# Fitting a nanobody to a PhnB-like domain

The starting design was a 113-residue nanobody that sat against several strands and neighbouring loops of a PhnB-like domain-containing protein from Bacteroidales. All structures and binding outcomes described here were computed, not measured.

Target sequence: MKLKVHLVYPGTCEEAFNLYKEALNGEIVFTFRKKEDKTFQSAETDKEKISHMVLNTQHFELAGEDANSGEIVKNGNNNKLVLSFYNPDDLHRVFNLLSKDGTIVSPLEKTFFTEAIGEIIDKYGIYWIIMMSDDNYSA

Starting nanobody: DVQLQASGGGSVQAGGSLRLSCVASQNVSSFEFMGWYRQVPGSQRERVALIYHNAIAYAGSVEGRFTISRDNAKNSIYLQMNNLKPEDSAVYYCRAYDFRDYWGQGTQVTVSS

Predicted starting complex, target first:
Amino acid sequence: MKLKVHLVYPGTCEEAFNLYKEALNGEIVFTFRKKEDKTFQSAETDKEKISHMVLNTQHFELAGEDANSGEIVKNGNNNKLVLSFYNPDDLHRVFNLLSKDGTIVSPLEKTFFTEAIGEIIDKYGIYWIIMMSDDNYSA
Amino acid sequence: DVQLQASGGGSVQAGGSLRLSCVASQNVSSFEFMGWYRQVPGSQRERVALIYHNAIAYAGSVEGRFTISRDNAKNSIYLQMNNLKPEDSAVYYCRAYDFRDYWGQGTQVTVSS
Repeated sequence: MKLKVHLVYPGTCEEAFNLYKEALNGEIVFTFRKKEDKTFQSAETDKEKISHMVLNTQHFELAGEDANSGEIVKNGNNNKLVLSFYNPDDLHRVFNLLSKDGTIVSPLEKTFFTEAIGEIIDKYGIYWIIMMSDDNYSA
Repeated sequence: DVQLQASGGGSVQAGGSLRLSCVASQNVSSFEFMGWYRQVPGSQRERVALIYHNAIAYAGSVEGRFTISRDNAKNSIYLQMNNLKPEDSAVYYCRAYDFRDYWGQGTQVTVSS
């Protein structure tokens, strides 16, 4: 049994994944465009959009796709991706990259269980929690 | 650990055919995707053909001439290459991905005019 994160975008999947590639030091290992997907007839304006894309990092993968034209993508607040860091310089770099042109829901601050935690919604509507990892407070 | 062993390369005249084979050390249907890539010296590897679940896709330059297939009983994928052209000359690599990225060692295809 495997769990995967699969993110849906309104046509911005490739742009979002290029941001994540830079921020997370990842590699886009797979790109499958709607024009290549013979299981659906895609509209002409959708042909270069993403049917499936995979970003791999040393630690995890993200998958994504673009919704078809006319489909509405609604961003929720009940799913959050959590990134934990051992290096504070990496934490600050990733927080700044992912928050650019997005919304800082909670700025980075120290709490009783971590040296830094913050919450953002990125430019593409994905909700992130960014925090320092501290083994002294692990469950 | 997954191992991929590619074979079937060689030299052929333009218009000829070759069949590449890639044998995996585990069930080939267990990968998220598998495919064939090729590389000429000084260039990036390019995708030639892939299998992603039940979907099959080809590079435009090989569509109609190349056929990718999968044989689960033999833990293998194949690339049937027909009507070969000099521009098809490259090292061909098989690839499998399931969170980890696995590459075969490559097999040389040389097409003389």

Numbering is sequential along each chain, not by an antibody scheme. The binder's CDR1 and CDR2 loops covered target Phe30, Phe32 and His52, while CDR3 reached target Val29 and the stretch from Val54 to Glu61. From the framework, binder Arg47 formed a salt bridge with target Glu36 and a hydrogen bond to the backbone of target Thr31. Each new design was compared with the baseline, the best design up to that point.

## Ala55Val

Binder Ala55, in CDR2, rested against target Phe32. Our calculations indicated that the swap to valine favored complex formation.

Valine kept that contact, and binder Leu50 now met the same ring, suggesting fuller hydrophobic cover of target Phe32. This design became the baseline.

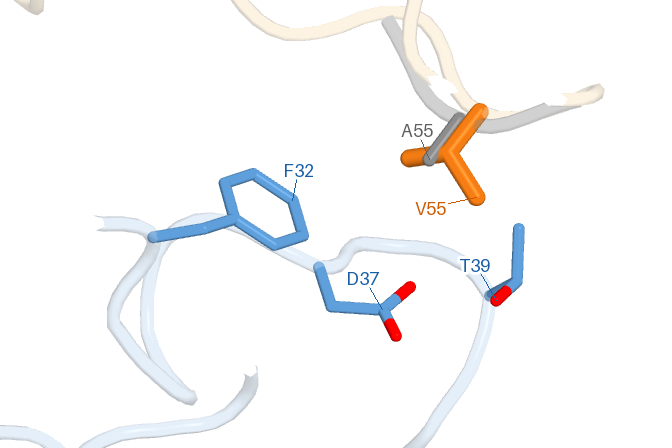
Ala55Val is shown with the old side chain gray, the new one orange, and target Phe32, Asp37 and Thr39 blue. Each close-up shows one of several predicted models, with close polar atoms joined by dashes; the text counts only contacts that most of the models share.

## Tyr52Phe

Binder Tyr52, in CDR2, lay against target Phe30, Phe32 and His52, and hydrogen-bonded to the histidine. There was reason to expect stronger binding with phenylalanine.

The ring kept its packing partners without the hydrogen bond. Perhaps that bond had not repaid the cost of stripping water from the hydroxyl. The swap was carried forward.

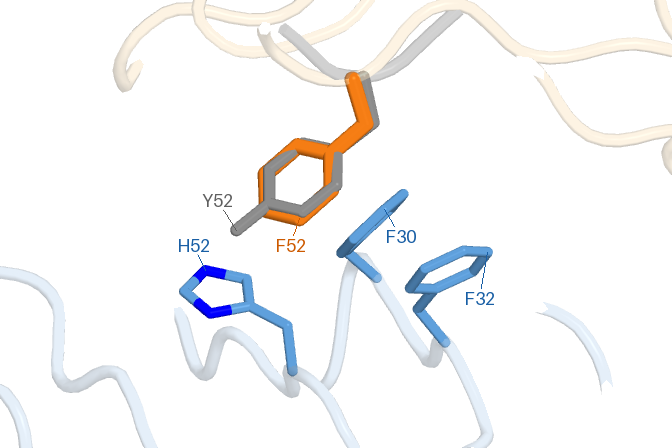
Tyr52Phe is shown beside target Phe30, Phe32 and His52.

## Arg95Trp

Binder Arg95, in CDR3, donated a hydrogen bond to the backbone of target Val29. With tryptophan there, the modelled interaction lost much of its strength against the baseline.

Tryptophan found no lasting contact, and the packing of binder Phe33 and Tyr97 shifted. The missing backbone bond probably mattered, and arginine stayed.

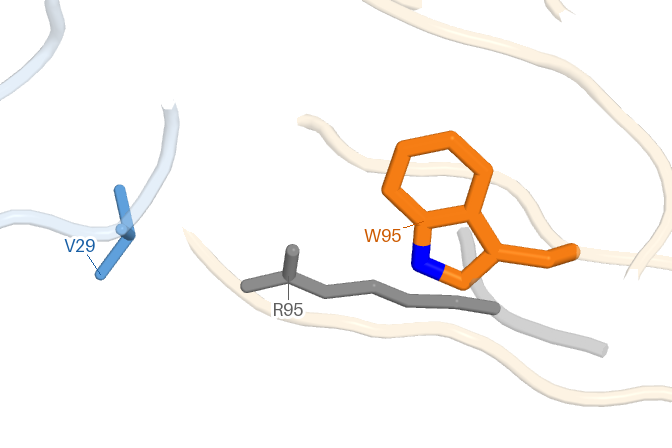
Arg95Trp is shown beside target Val29.

## Val55Tyr

Binder Val55, which leaned on target Phe32, was replaced by tyrosine. The result was a predicted loss of affinity.

Tyrosine still met target Phe32 and also reached Thr39, so the contacts alone did not explain the loss. A compact side chain may fit this spot better, and valine was retained.

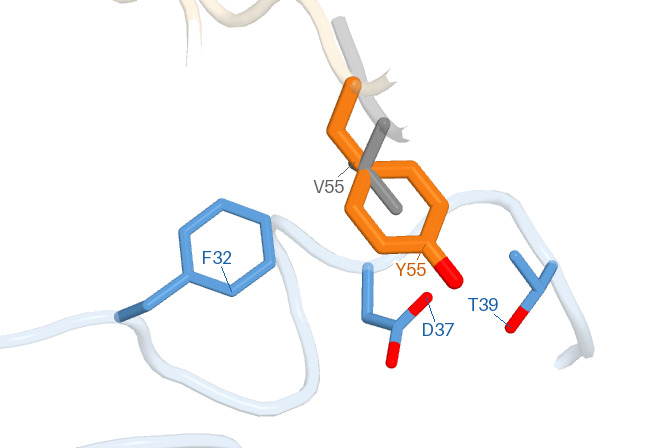
Val55Tyr is shown with target Phe32, Asp37 and Thr39.

## Val55Trp/Asp98Trp/Phe99Trp

Binder Val55 touched target Phe32. In CDR3, binder Asp98 paired with target Lys2, while binder Phe99 lay against target Asn56, His59, Phe60 and Glu61, its backbone hydrogen-bonded to the asparagine. Calculations indicated that tryptophan at all three positions strongly disfavored complex formation.

The nanobody could no longer be placed reliably on the target. Added bulk or lost charge may have been responsible, but no single swap could be blamed. None was kept.

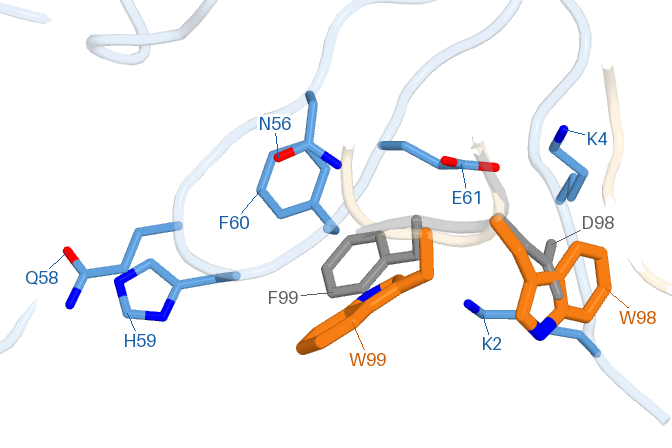
Asp98Trp and Phe99Trp are shown with target Lys2, Lys4, Asn56 and Gln58 through Glu61.

## Ala57Thr

Binder Ala57, in CDR2, set its methyl group against target Phe32. Threonine was expected to make binding weaker.

The new side chain only grazed target Phe32 and Glu36. A larger, partly polar group apparently sat less well against the ring, and alanine remained.

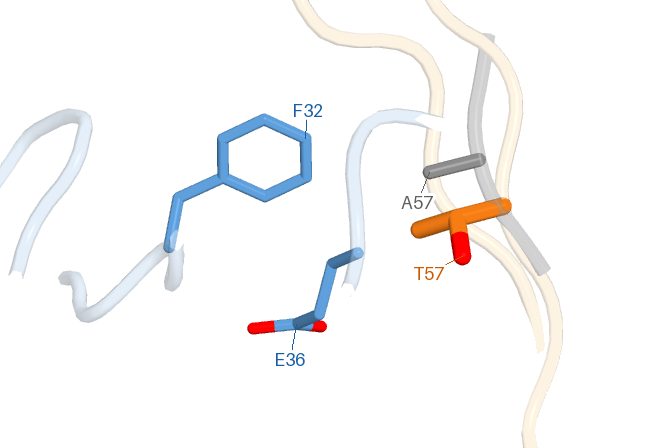
Ala57Thr is shown beside target Phe32 and Glu36.

## Ala57Val

The same binder alanine, in contact with target Phe32, was next changed to valine. The computed interaction fell far below the baseline in strength.

Valine touched target Phe32 and Glu36, but binder Leu50 and Phe52 both lost their hold on that phenylalanine. Binder Glu32 also lost its hydrogen bond to target His52. Branching close to the backbone may have wedged the surfaces apart, and the swap was dropped.

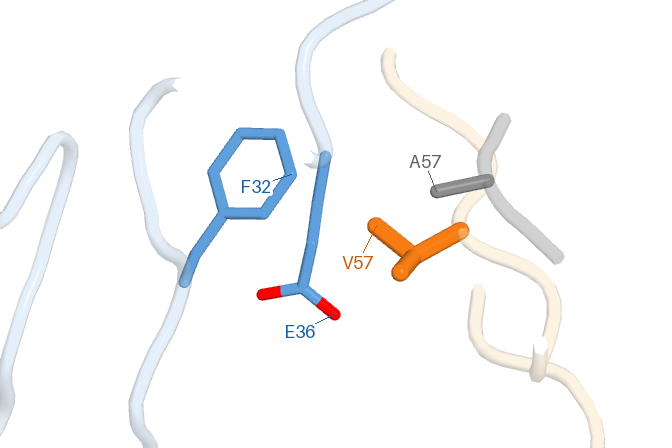
Ala57Val is shown beside target Phe32 and Glu36.

## Phe33Tyr

Binder Phe33, in CDR1, lay against target Phe30. The tyrosine variant showed a predicted drop in affinity.

Tyrosine added contacts with target His52 and Val54 and hydrogen-bonded to the histidine. Meanwhile, binder Glu32 lost its own bond to that histidine, and binder Phe52 left target Phe32. The new contacts seem to have come at the expense of existing ones, and phenylalanine stayed.

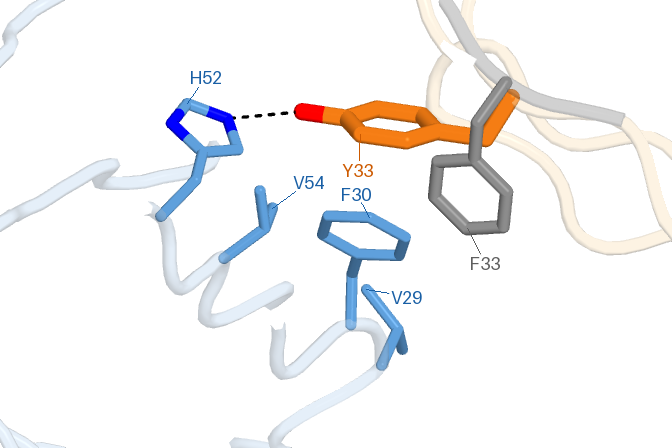
Phe33Tyr is shown with target Val29, Phe30, His52 and Val54.

## Ala57Leu

Leucine replaced binder Ala57, whose partner was target Phe32. Our calculations indicated that this disfavored the complex.

Leucine reached target Phe30, Phe32 and Glu36, while binder Leu50 lost contact with target Phe32. Every larger residue tried here had done worse, suggesting limited room, although size alone could not explain why valine fared worst. Alanine was kept.

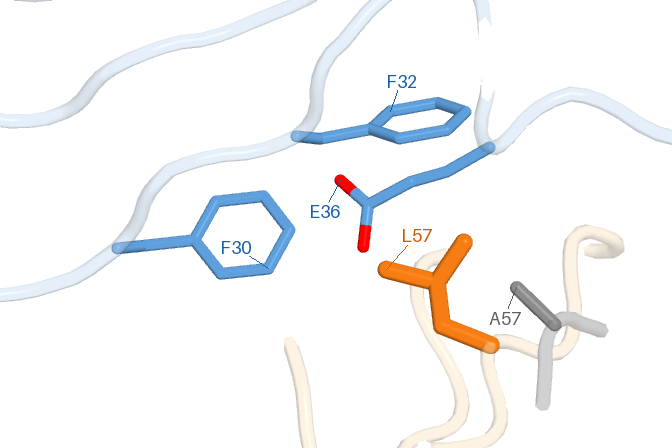
Ala57Leu is shown with target Phe30, Phe32 and Glu36.

## Phe52Ile

Binder Phe52 sat among target Phe30, Phe32 and His52. There was reason to expect that isoleucine would weaken binding.

Isoleucine touched the same residues, and binder Asp98 gained packing with target Lys2 and a salt bridge with target Lys4, so the contacts offered no clear explanation. A flat ring may match these aromatic neighbours better than a branched chain. The baseline stood.

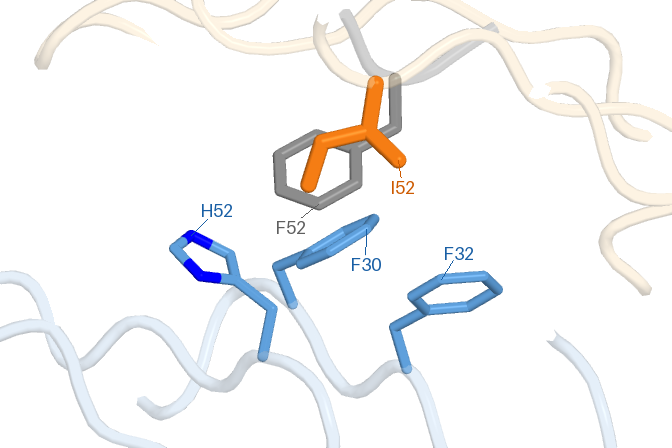
Phe52Ile is shown among target Phe30, Phe32 and His52.

## Arg95Phe

Phenylalanine took the place of binder Arg95, which bonded to the backbone of target Val29. The predicted interaction lost a great deal of strength.

Like tryptophan, phenylalanine made no stable target contact. Among other shifts, binder Arg47 lost its bond to the backbone of target Thr31. Both aromatic swaps pointed to a need for arginine's long reach and hydrogen-bond donors, and arginine was retained.

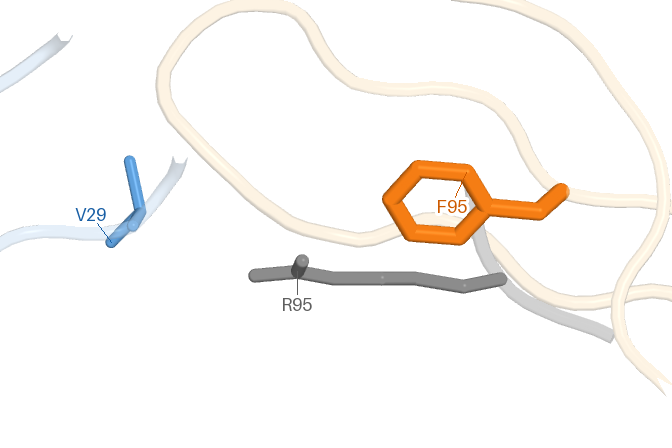
Arg95Phe is shown beside target Val29.

## Glu32Asp/His53Arg/Ile56Asn

Binder Glu32, in CDR1, formed a salt bridge with target Lys4 and a hydrogen bond with target His52, close to the like charge of target Glu61. Binder His53 and Ile56, in CDR2, had no persistent target contacts. Together, the swaps to aspartate, arginine and asparagine gave a predicted gain in affinity.

Aspartate kept the salt bridge but not the hydrogen bond, and remained near target Glu61. Arginine just brushed target His52, and asparagine found no regular partner. Binder Val55 gained contact with target Asp37, while binder Asp98 lost its bridge to target Lys2. These shifts did not readily explain the gain, and no swap could be credited alone. All three entered the baseline.

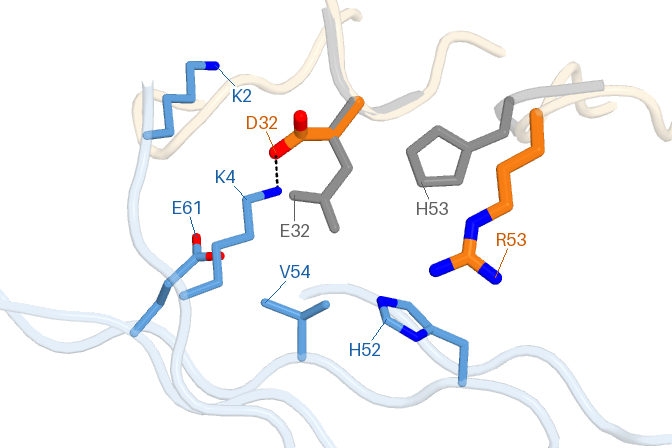
Glu32Asp and His53Arg are shown with target Lys2, Lys4, His52, Val54 and Glu61.

## Ser30Ile/Phe52Pro/Phe99Tyr

Binder Ser30, in CDR1, made no sustained contact. Binder Phe52 met target Phe30, Phe32 and His52, and binder Phe99 met target Asn56 and His59 through Glu61. Calculations indicated that the combined swaps heavily disfavored complex formation.

No dependable binding arrangement emerged. Proline removes the aromatic ring and constrains the backbone, making it a plausible cause, but its effect was not isolated. The design was set aside.

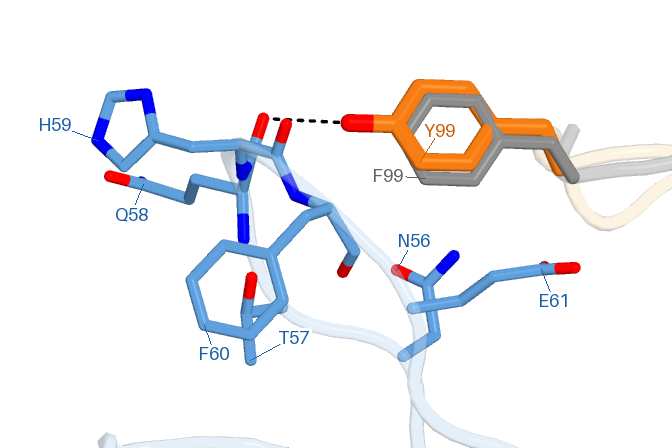
Phe99Tyr is shown with target Asn56 through Glu61.

## Phe52Tyr

This swap returned a hydroxyl to binder Phe52, amid target Phe30, Phe32 and His52. Binding was expected to be weaker than in the baseline.

Tyrosine kept those neighbours but made no hydrogen bond this time, and binder Val55 lost contact with target Phe32. The result supported the earlier inference that a hydroxyl costs more here than it returns. Phenylalanine remained.

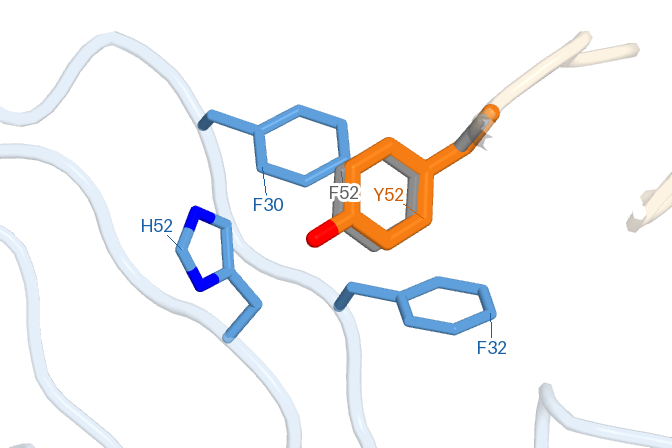
Phe52Tyr is shown among target Phe30, Phe32 and His52.

## Phe52Met

Methionine replaced binder Phe52 within the same cluster of target rings. The modelled interaction lost strength against the baseline.

Methionine touched target Phe30 and Phe32 but not His52, and binder Val55 parted from target Asp37. A flexible chain probably covered the cluster less fully than a ring, and the swap was not adopted.

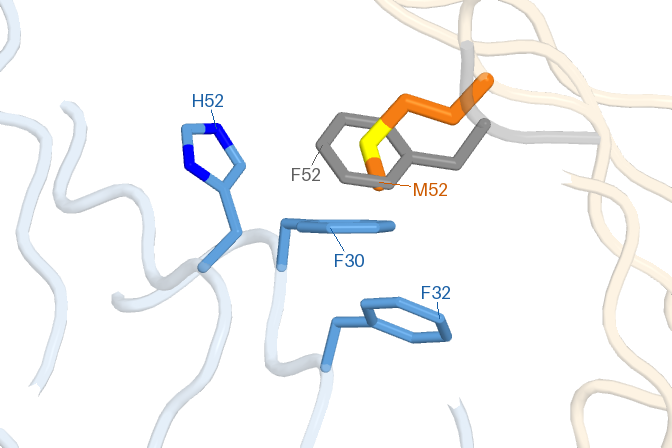
Phe52Met is shown among target Phe30, Phe32 and His52.

## Ser30Gly

Binder Ser30, which had no regular partner on the target, was trimmed to glycine. Predicted affinity was about level with the baseline.

Glycine made only glancing contact with target Lys2. Binder Asp98 regained its salt bridge to that lysine, while binder Val55 lost contact with target Asp37. The serine side chain seemed to contribute little, and the baseline was left unchanged.

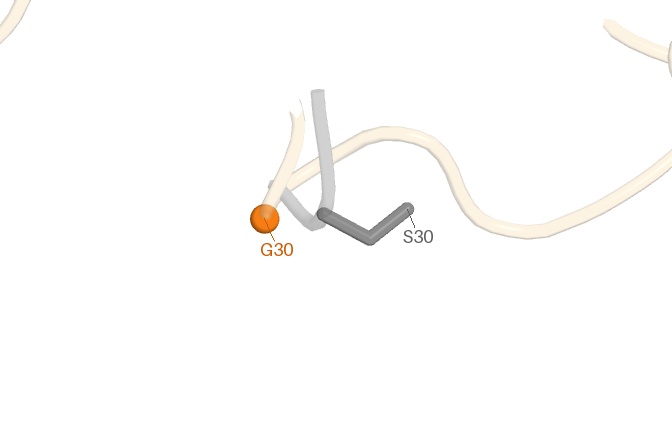
Ser30Gly is shown with no target residue near enough to be drawn.

## Glu32Asp/Tyr52Phe/His53Arg/Ala55Val/Ile56Asn

The best design overall carried these five swaps. It was predicted to bind far better than the starting nanobody, with moderate confidence in the modelled interface.

Final nanobody: DVQLQASGGGSVQAGGSLRLSCVASQNVSSFDFMGWYRQVPGSQRERVALIFRNVNAYAGSVEGRFTISRDNAKNSIYLQMNNLKPEDSAVYYCRAYDFRDYWGQGTQVTVSS

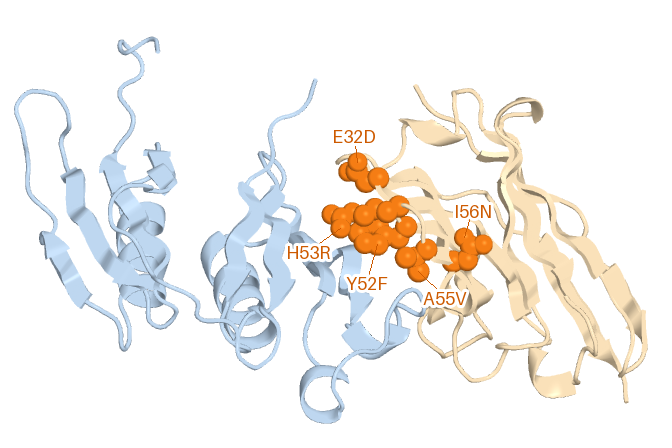
The final complex is shown with the target pale blue, the binder pale orange, and side chains that differ from the start as orange spheres.

## What this target wants from a binder

The predictions favored close, nonpolar cover of target Phe30, Phe32 and His52. On the binder, this meant phenylalanine at 52 over tyrosine, isoleucine or methionine, and phenylalanine over tyrosine at 33. Valine at 55 and a small alanine at 57 completed the patch alongside Leu50.

Around that patch, the favored design held the target backbone through binder Arg95 and Arg47, and paired an acidic residue at binder position 32 with target Lys4. Binder Tyr97 and Phe99 supplied packing and hydrogen bonds around target Asn56 and Glu61, though neither was varied alone. Binder Asp32, Arg53 and Asn56 were supported only as a set.

The predictions argued against aromatic replacements for binder Arg95, larger residues at 57, tyrosine at 55, and added hydroxyls at 33 or 52. A side chain that reached more of the target often lowered predicted affinity, in several cases while its neighbours lost contacts of their own.